User: What is the target, and where does the binder sit?

Reply: The target is a DUF3175 domain-containing protein from Comamonadaceae, possibly just one domain of it. A nanobody covers a mostly helical site that mixes hydrophobic, polar and charged side chains. All structures and binding effects here are computational predictions, with no experimental measurements behind them.

User: These are the starting sequences, numbered sequentially rather than by an antibody scheme.

Target: MTDTELTFTTALARVKFPPRCSCLKFVDSMVWFSQTRRGKQLTPAQSKYLASCVIRFQRQINANLVERARKELERLKAAEQGGGGAA

Nanobody: QVQLQESGGGLVQAGSSLRLACAATGSSVSELYMGWYRQAPGKQRGMVAIIIYTGRTLYADSVKGRFTISRDNAKNTVYLQMNSLKPEDTATYYCHAYTLDDSTPNYRVYYYWGQGTQVTVSS

A model of the two together, with the target as the first chain:
Amino acid sequence: MTDTELTFTTALARVKFPPRCSCLKFVDSMVWFSQTRRGKQLTPAQSKYLASCVIRFQRQINANLVERARKELERLKAAEQGGGGAA
Amino acid sequence: QVQLQESGGGLVQAGSSLRLACAATGSSVSELYMGWYRQAPGKQRGMVAIIIYTGRTLYADSVKGRFTISRDNAKNTVYLQMNSLKPEDTATYYCHAYTLDDSTPNYRVYYYWGQGTQVTVSS
């Protein structure tokens, strides 16, 4: 988990989720991951979904951190689209 | 500056119960992500339980159904209730906390550790 992903996870853990929200279980799993899997990376799908959760819950998250999540999501999408061509 | 102080450890017989406490100063426990780690001699620290900002709790599989993490905001304290203790639960138990500093553009995560309290479970 990168420092940026840890920051997103920590901010999302402050969010009050609706009952049965899919982000709730994901965020709880990311909290557990952040505290138990030292030096391990998220999958690209996990990294994108994490950033998308920050954007989805922007009303409860600092606007500057939400903007960081938008940029990170675009970076991850661009890397996925260009990854086969550039790498 | 956040400081954490553990208490409640001791020597007990298998099957007994103990309650650990972690008193926080320098921040409210309702603003912290808090948990308990344990470390047996010669082993790496392992996560035991987490209580997150909103009060949701997560447990290691080895302690589910036996251990309960809870928070008392009025006492600024987090507890670990340990029931049906086994010799395998013998370890130093550490209170751990982290927080997000969103008062600056950095949005840094800060980590805090207590000094540890010994729990020894005899057969």

Each design mutates the incumbent, the best nanobody so far. What does Y111G in CDR3 do?

Reply: Predicted affinity falls. Binder Y111 rests against target L6, whereas glycine has no side chain to cover that leucine. Binder Y98 also loses contact with target T10.

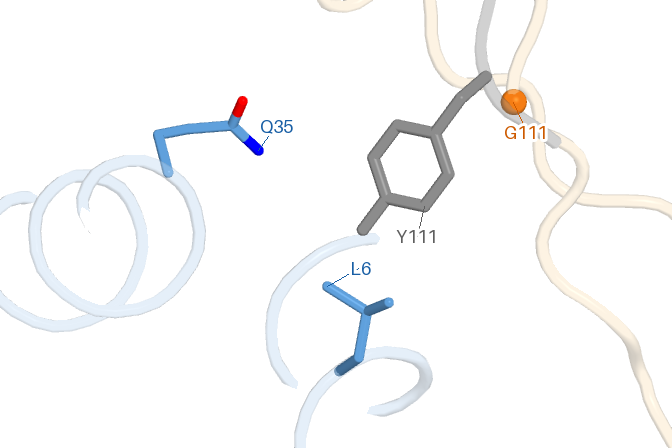
Y111G near target L6 and Q35, with the old side chain gray, the new orange and target residues blue. Here and below, any dashes link polar atoms that lie close in one sampled model; some don't hold up in repeat predictions, and the text doesn't count them.

User: What about Y53H in CDR2 with L100W in CDR3?

Reply: This design is a poorer predicted binder. In the incumbent, both positions touch target R14, and binder L100 also meets target T10 and A11. Tryptophan may be too bulky there, but the mutant has no reliable pose to show which mutation matters.

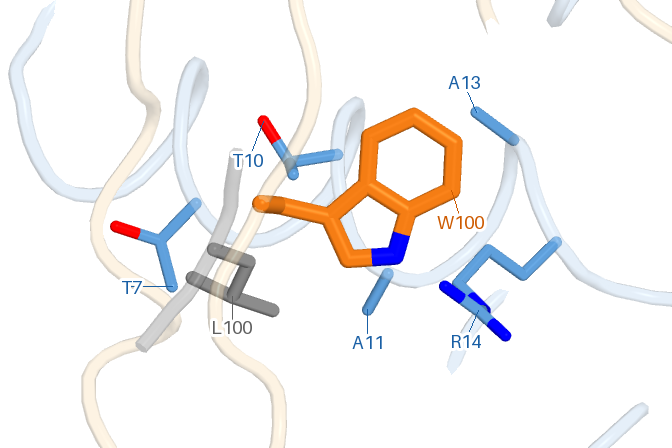
L100W with target T7, T10, A11, A13 and R14.

User: And T99R with D102G, both in CDR3?

Reply: The pair is expected to reduce affinity. Glycine removes binder D102's salt bridge to target R14, a plausible cost. Arginine finds no stable partner where threonine only grazed the target.

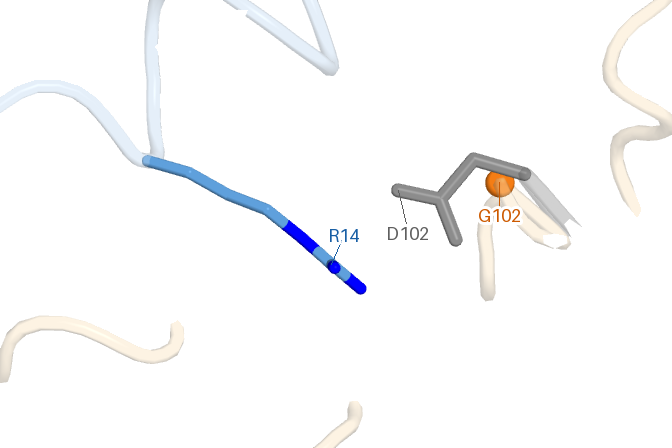
D102G beside target R14.

User: How does I50V in CDR2 fare?

Reply: It scores below the incumbent. Binder I50 nestles against target V31, W32 and Q35. Valine, one carbon smaller, only brushes the first two, suggesting that this patch needs isoleucine's reach.

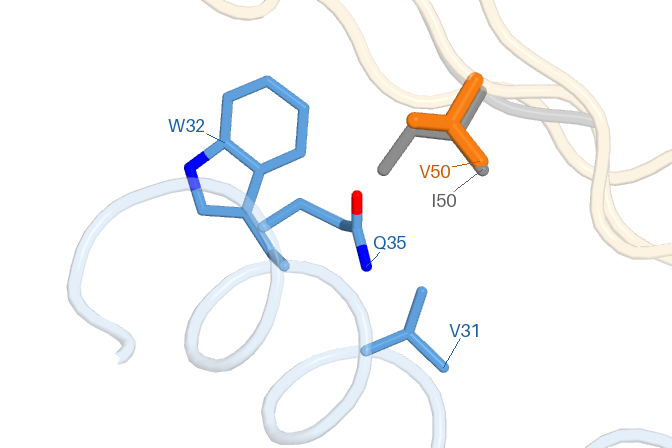
I50V with target V31, W32 and Q35.

User: What about R56F in CDR2 with Y107N in CDR3?

Reply: They are predicted to destabilize the complex. Phenylalanine still touches target D28 but cannot form arginine's salt bridge. Binder Y107 spans target N62, N64, L65 and R68, while asparagine engages only L65. Either loss could matter.

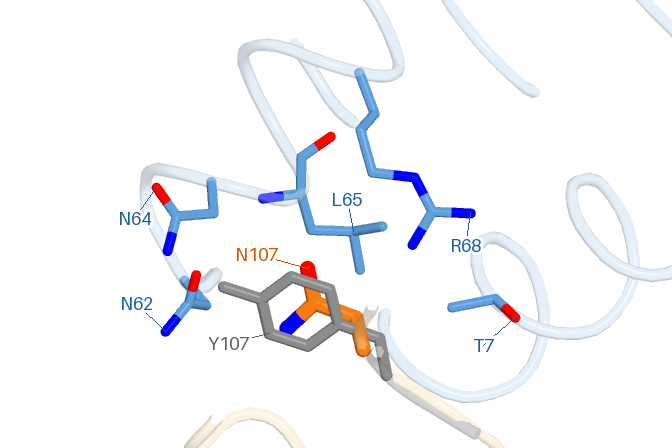
Y107N with target T7, N62, N64, L65 and R68.

User: And I52R in CDR2?

Reply: Predicted affinity falls. Arginine gains a salt bridge to target D28 and touches A13, but gives up isoleucine's contact with target V31. Binder N106 and Y107 also lose backbone hydrogen bonds. The added charge pair apparently does not repay these losses.

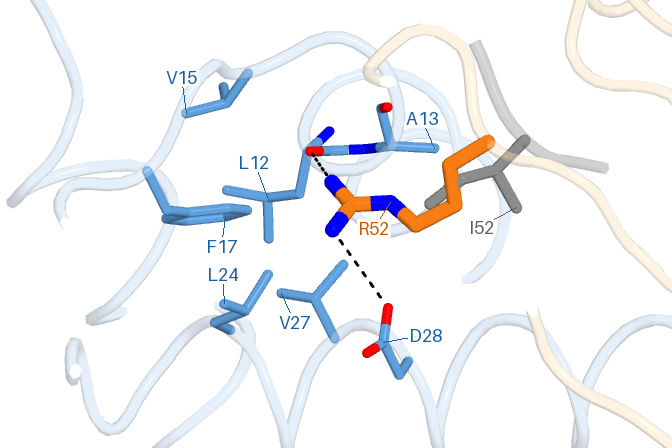
I52R with target A13, D28 and neighboring residues.

User: What do Y98F and Y107L in CDR3 do?

Reply: They are expected to enhance affinity, and this design becomes the incumbent. Phenylalanine keeps tyrosine's contacts with target T10 and Q35. Leucine stays against target N62, N64 and L65 but drops tyrosine's hydrogen bonds, which seem dispensable. The contacts do not explain the gain, and neither mutation is isolated.

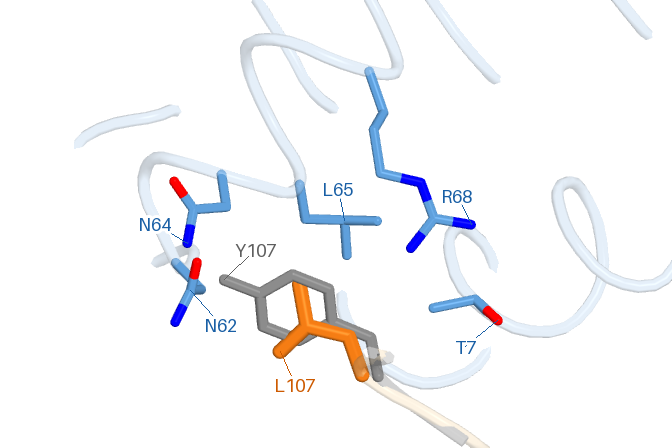
Y107L with target T7, N62, N64, L65 and R68.

User: What about I50N with Y111Q?

Reply: The design scores far below the incumbent and has no dependable pose. Binder I50 lies against target W32 and Q35, and binder Y111 against target L6 and R38. Polar amides probably cover these surfaces poorly.

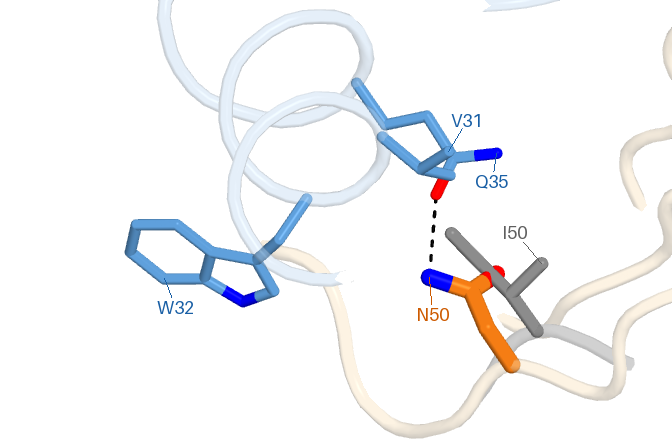
I50N with target V31, W32 and Q35.

User: And R56Q with F98Y?

Reply: Predicted affinity falls sharply. Glutamine loses the salt bridge to target D28 and hardly reaches target L24. The restored tyrosine keeps the contacts with target T10 and Q35, so position 56 is the likelier cause, though this pair cannot settle that.

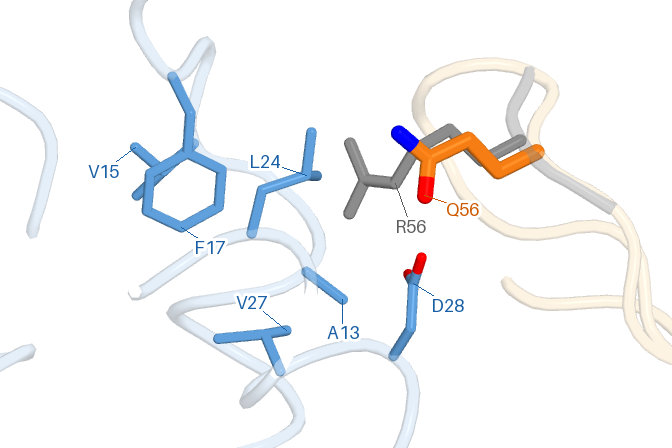
R56Q with target L24, D28 and neighboring residues.

User: How about I52V with V109Y in CDR3?

Reply: The result is a poorer predicted binder. Valine at 52 loosens the contact with target V31. Tyrosine at 109 retains target L6 and T10 and adds a hydrogen bond to T7's backbone, but binder Y111 loses target L6, perhaps through crowding.

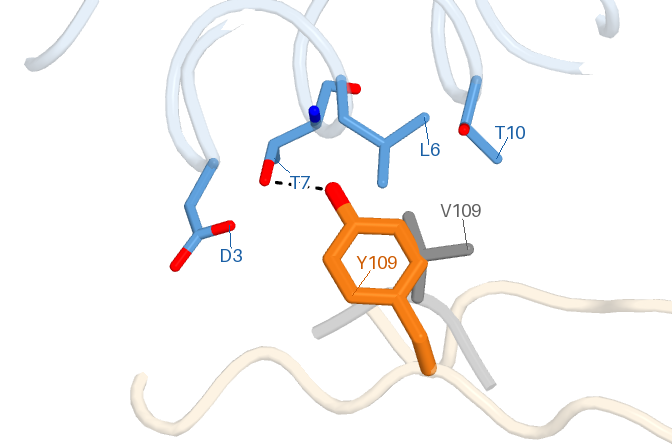
V109Y with target D3, L6, T7 and T10.

User: What does Y53P do?

Reply: Predicted affinity rises, and this design takes over as incumbent. Proline only skims target R14, which tyrosine leaned on. However, binder L100 now packs against target R14, binder L107 reaches target R68, and binder Y111 hydrogen-bonds to target Q35. Proline's rigid backbone may help seat the nanobody.

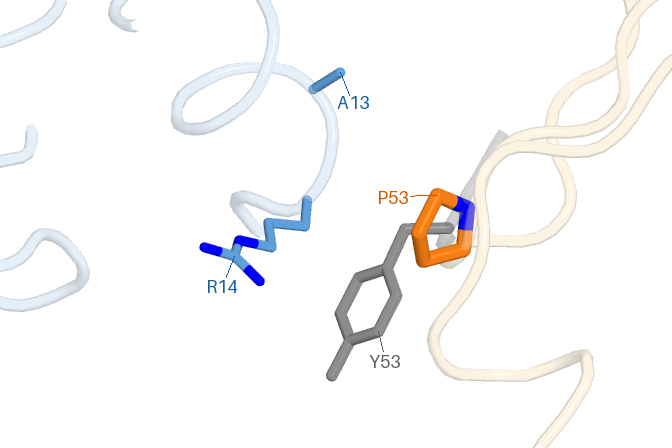
Y53P with target A13 and R14.

User: And Y33N in CDR1 with I52L?

Reply: Together they are predicted to stabilize the complex, and both are carried forward. Asparagine gives up tyrosine's hydrogen bonds to the backbone of target T10 and R14. Leucine bridges target A13 and V31, where the incumbent's isoleucine meets only A13. Binder P53 gains target A13, and binder R56 gains target F17. Closer CDR2 packing may explain the gain, but credit cannot be divided.

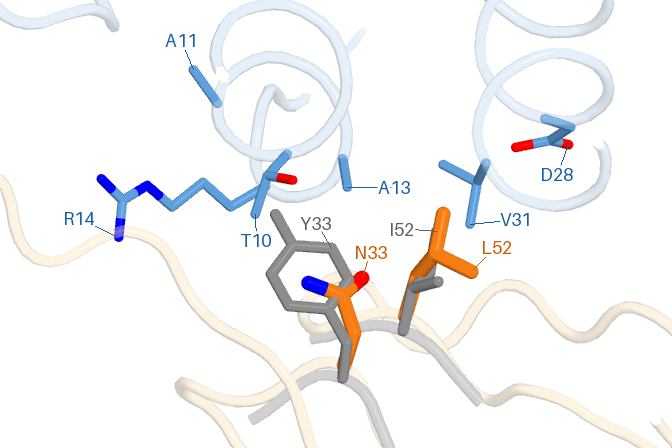
Y33N and I52L with target T10, A11, A13, R14, D28 and V31.

User: What about R56E?

Reply: It is expected to reduce affinity. Binder R56 lies along target F17 and L24 and pairs with D28. Glutamate keeps only L24 and puts a negative charge beside D28, probably turning attraction into repulsion.

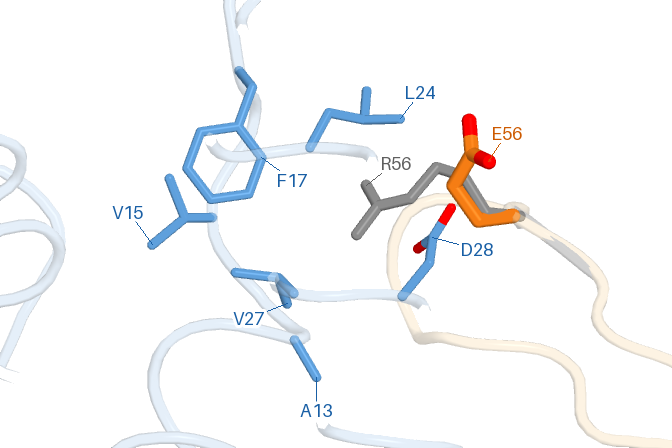
R56E with target F17, L24, D28 and their neighbors.

User: And R56Y with F98W?

Reply: This is a much poorer predicted binder. Tyrosine keeps target L24 but loses F17 and the D28 salt bridge. Tryptophan holds target Q35 but loses T10. Binder Y37 and I50 also shed contacts, so the larger ring may disturb the fit too.

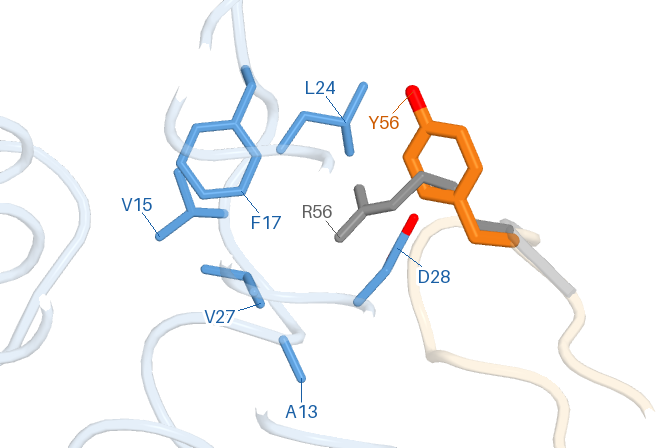
R56Y with target F17, L24, D28 and their neighbors.

User: How does L52A fare?

Reply: Predicted affinity falls. Leucine spans target A13 and V31, while alanine scarcely reaches A13. As with valine, the short side chain seems to leave this hydrophobic space underfilled.

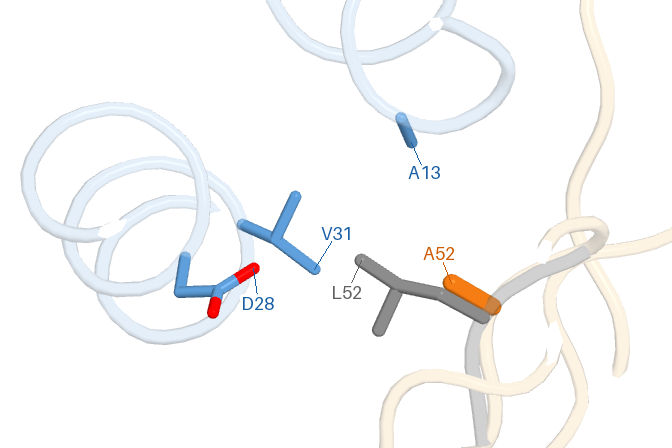
L52A with target A13, D28 and V31.

User: What about L100V with L107I?

Reply: Predicted affinity is about unchanged, so the incumbent stays. Valine keeps target T10 and A11 but loses T7 and R14. Isoleucine keeps target N62, N64 and L65, and trades packing against R68 for a backbone hydrogen bond. These aliphatic swaps seem tolerated, at least together.

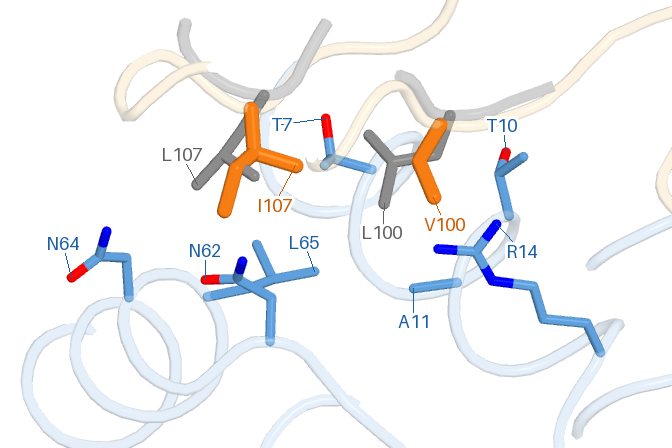
L100V and L107I with target T7, T10, A11, R14, N62, N64 and L65.

User: And P53H with L100M?

Reply: They are predicted to destabilize the complex. Histidine touches target R14 but loses proline's contact with A13. Methionine keeps target A11 and reaches L65, leaving T7 and T10 behind. Either shift could be responsible.

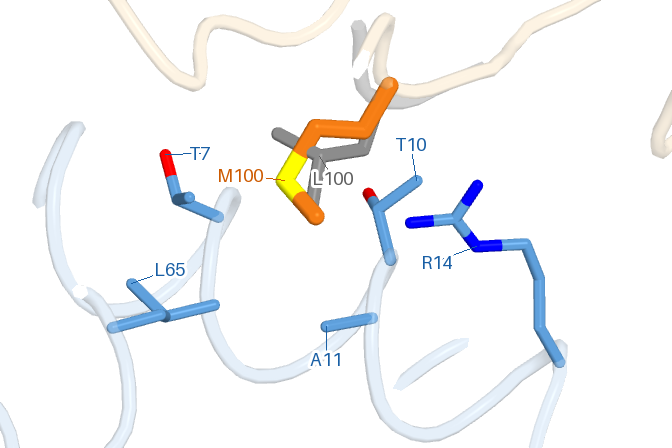
L100M with target T7, T10, A11, R14 and L65.

User: What do T54N in CDR2 and L107Y do?

Reply: The design scores about level with the incumbent and is not kept. Where threonine touched target R14, asparagine adds hydrogen bonds to the backbone of A13 and V15. Tyrosine regains its bonds to target T7, N62 and N64. Lost contacts at binder I50, R56 and D102 may offset these, as may the cost of stripping water from polar groups.

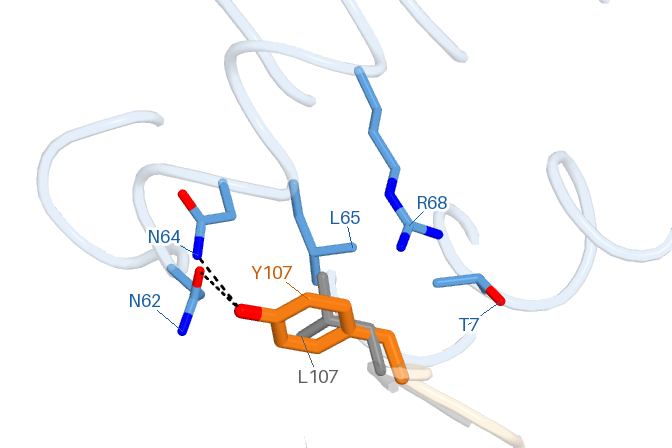
L107Y with target T7, N62, N64, L65 and R68.

User: And R56S with Y59W in CDR2?

Reply: Predicted affinity falls. Serine hydrogen-bonds to target D28 but lacks arginine's charge and its reach to F17 and L24. Position 59 only grazes target W32 with either ring, which points toward position 56 as the cause.

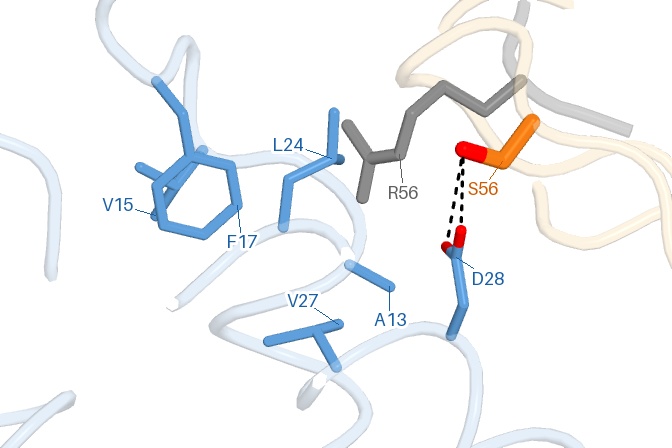
R56S with target F17, L24, D28 and their neighbors.

User: Which design is best overall?

Reply: The one carrying Y33N, I52L, Y53P, Y98F and Y107L. It is a far better predicted binder than the start, with a confidently modelled interface.

Final nanobody: QVQLQESGGGLVQAGSSLRLACAATGSSVSELNMGWYRQAPGKQRGMVAIILPTGRTLYADSVKGRFTISRDNAKNTVYLQMNSLKPEDTATYYCHAFTLDDSTPNLRVYYYWGQGTQVTVSS

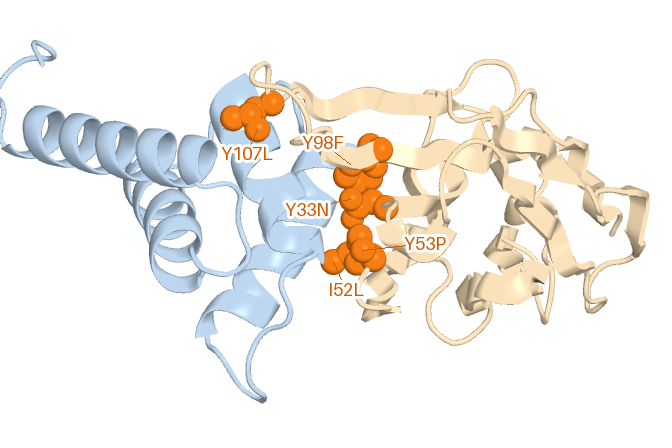
The final complex, with the target pale blue, the binder pale orange and side chains that differ from the start as orange spheres.

User: What does this target want from a binder?

Reply: The predictions favor well-fitted hydrophobic side chains flanked by salt bridges. In CDR2, that means binder I50 against target W32 and Q35, binder L52 across target A13 and V31, and proline at 53. Binder R56 pairs with target D28, and every design replacing it scores lower, although only R56E isolates the position. Binder Y37, M47 and L58 complete the cover around target W32 and Q35.

In CDR3, the predictions favor binder D102 opposite target R14, binder V109 and Y111 over target L6, and binder F98 between target T10 and Q35. A branched aliphatic side chain suits binder position 100, beside target T10 and A11. Position 107, against target N62, N64 and L65, appears to accept leucine, isoleucine or tyrosine.

They disfavor shrinking binder positions 50, 52 or 111, placing negative charge beside target D28 and, less certainly, tryptophan at 98 or 100. Extra hydrogen bonds or salt bridges bring no predicted gain in designs that lose existing contacts along the way.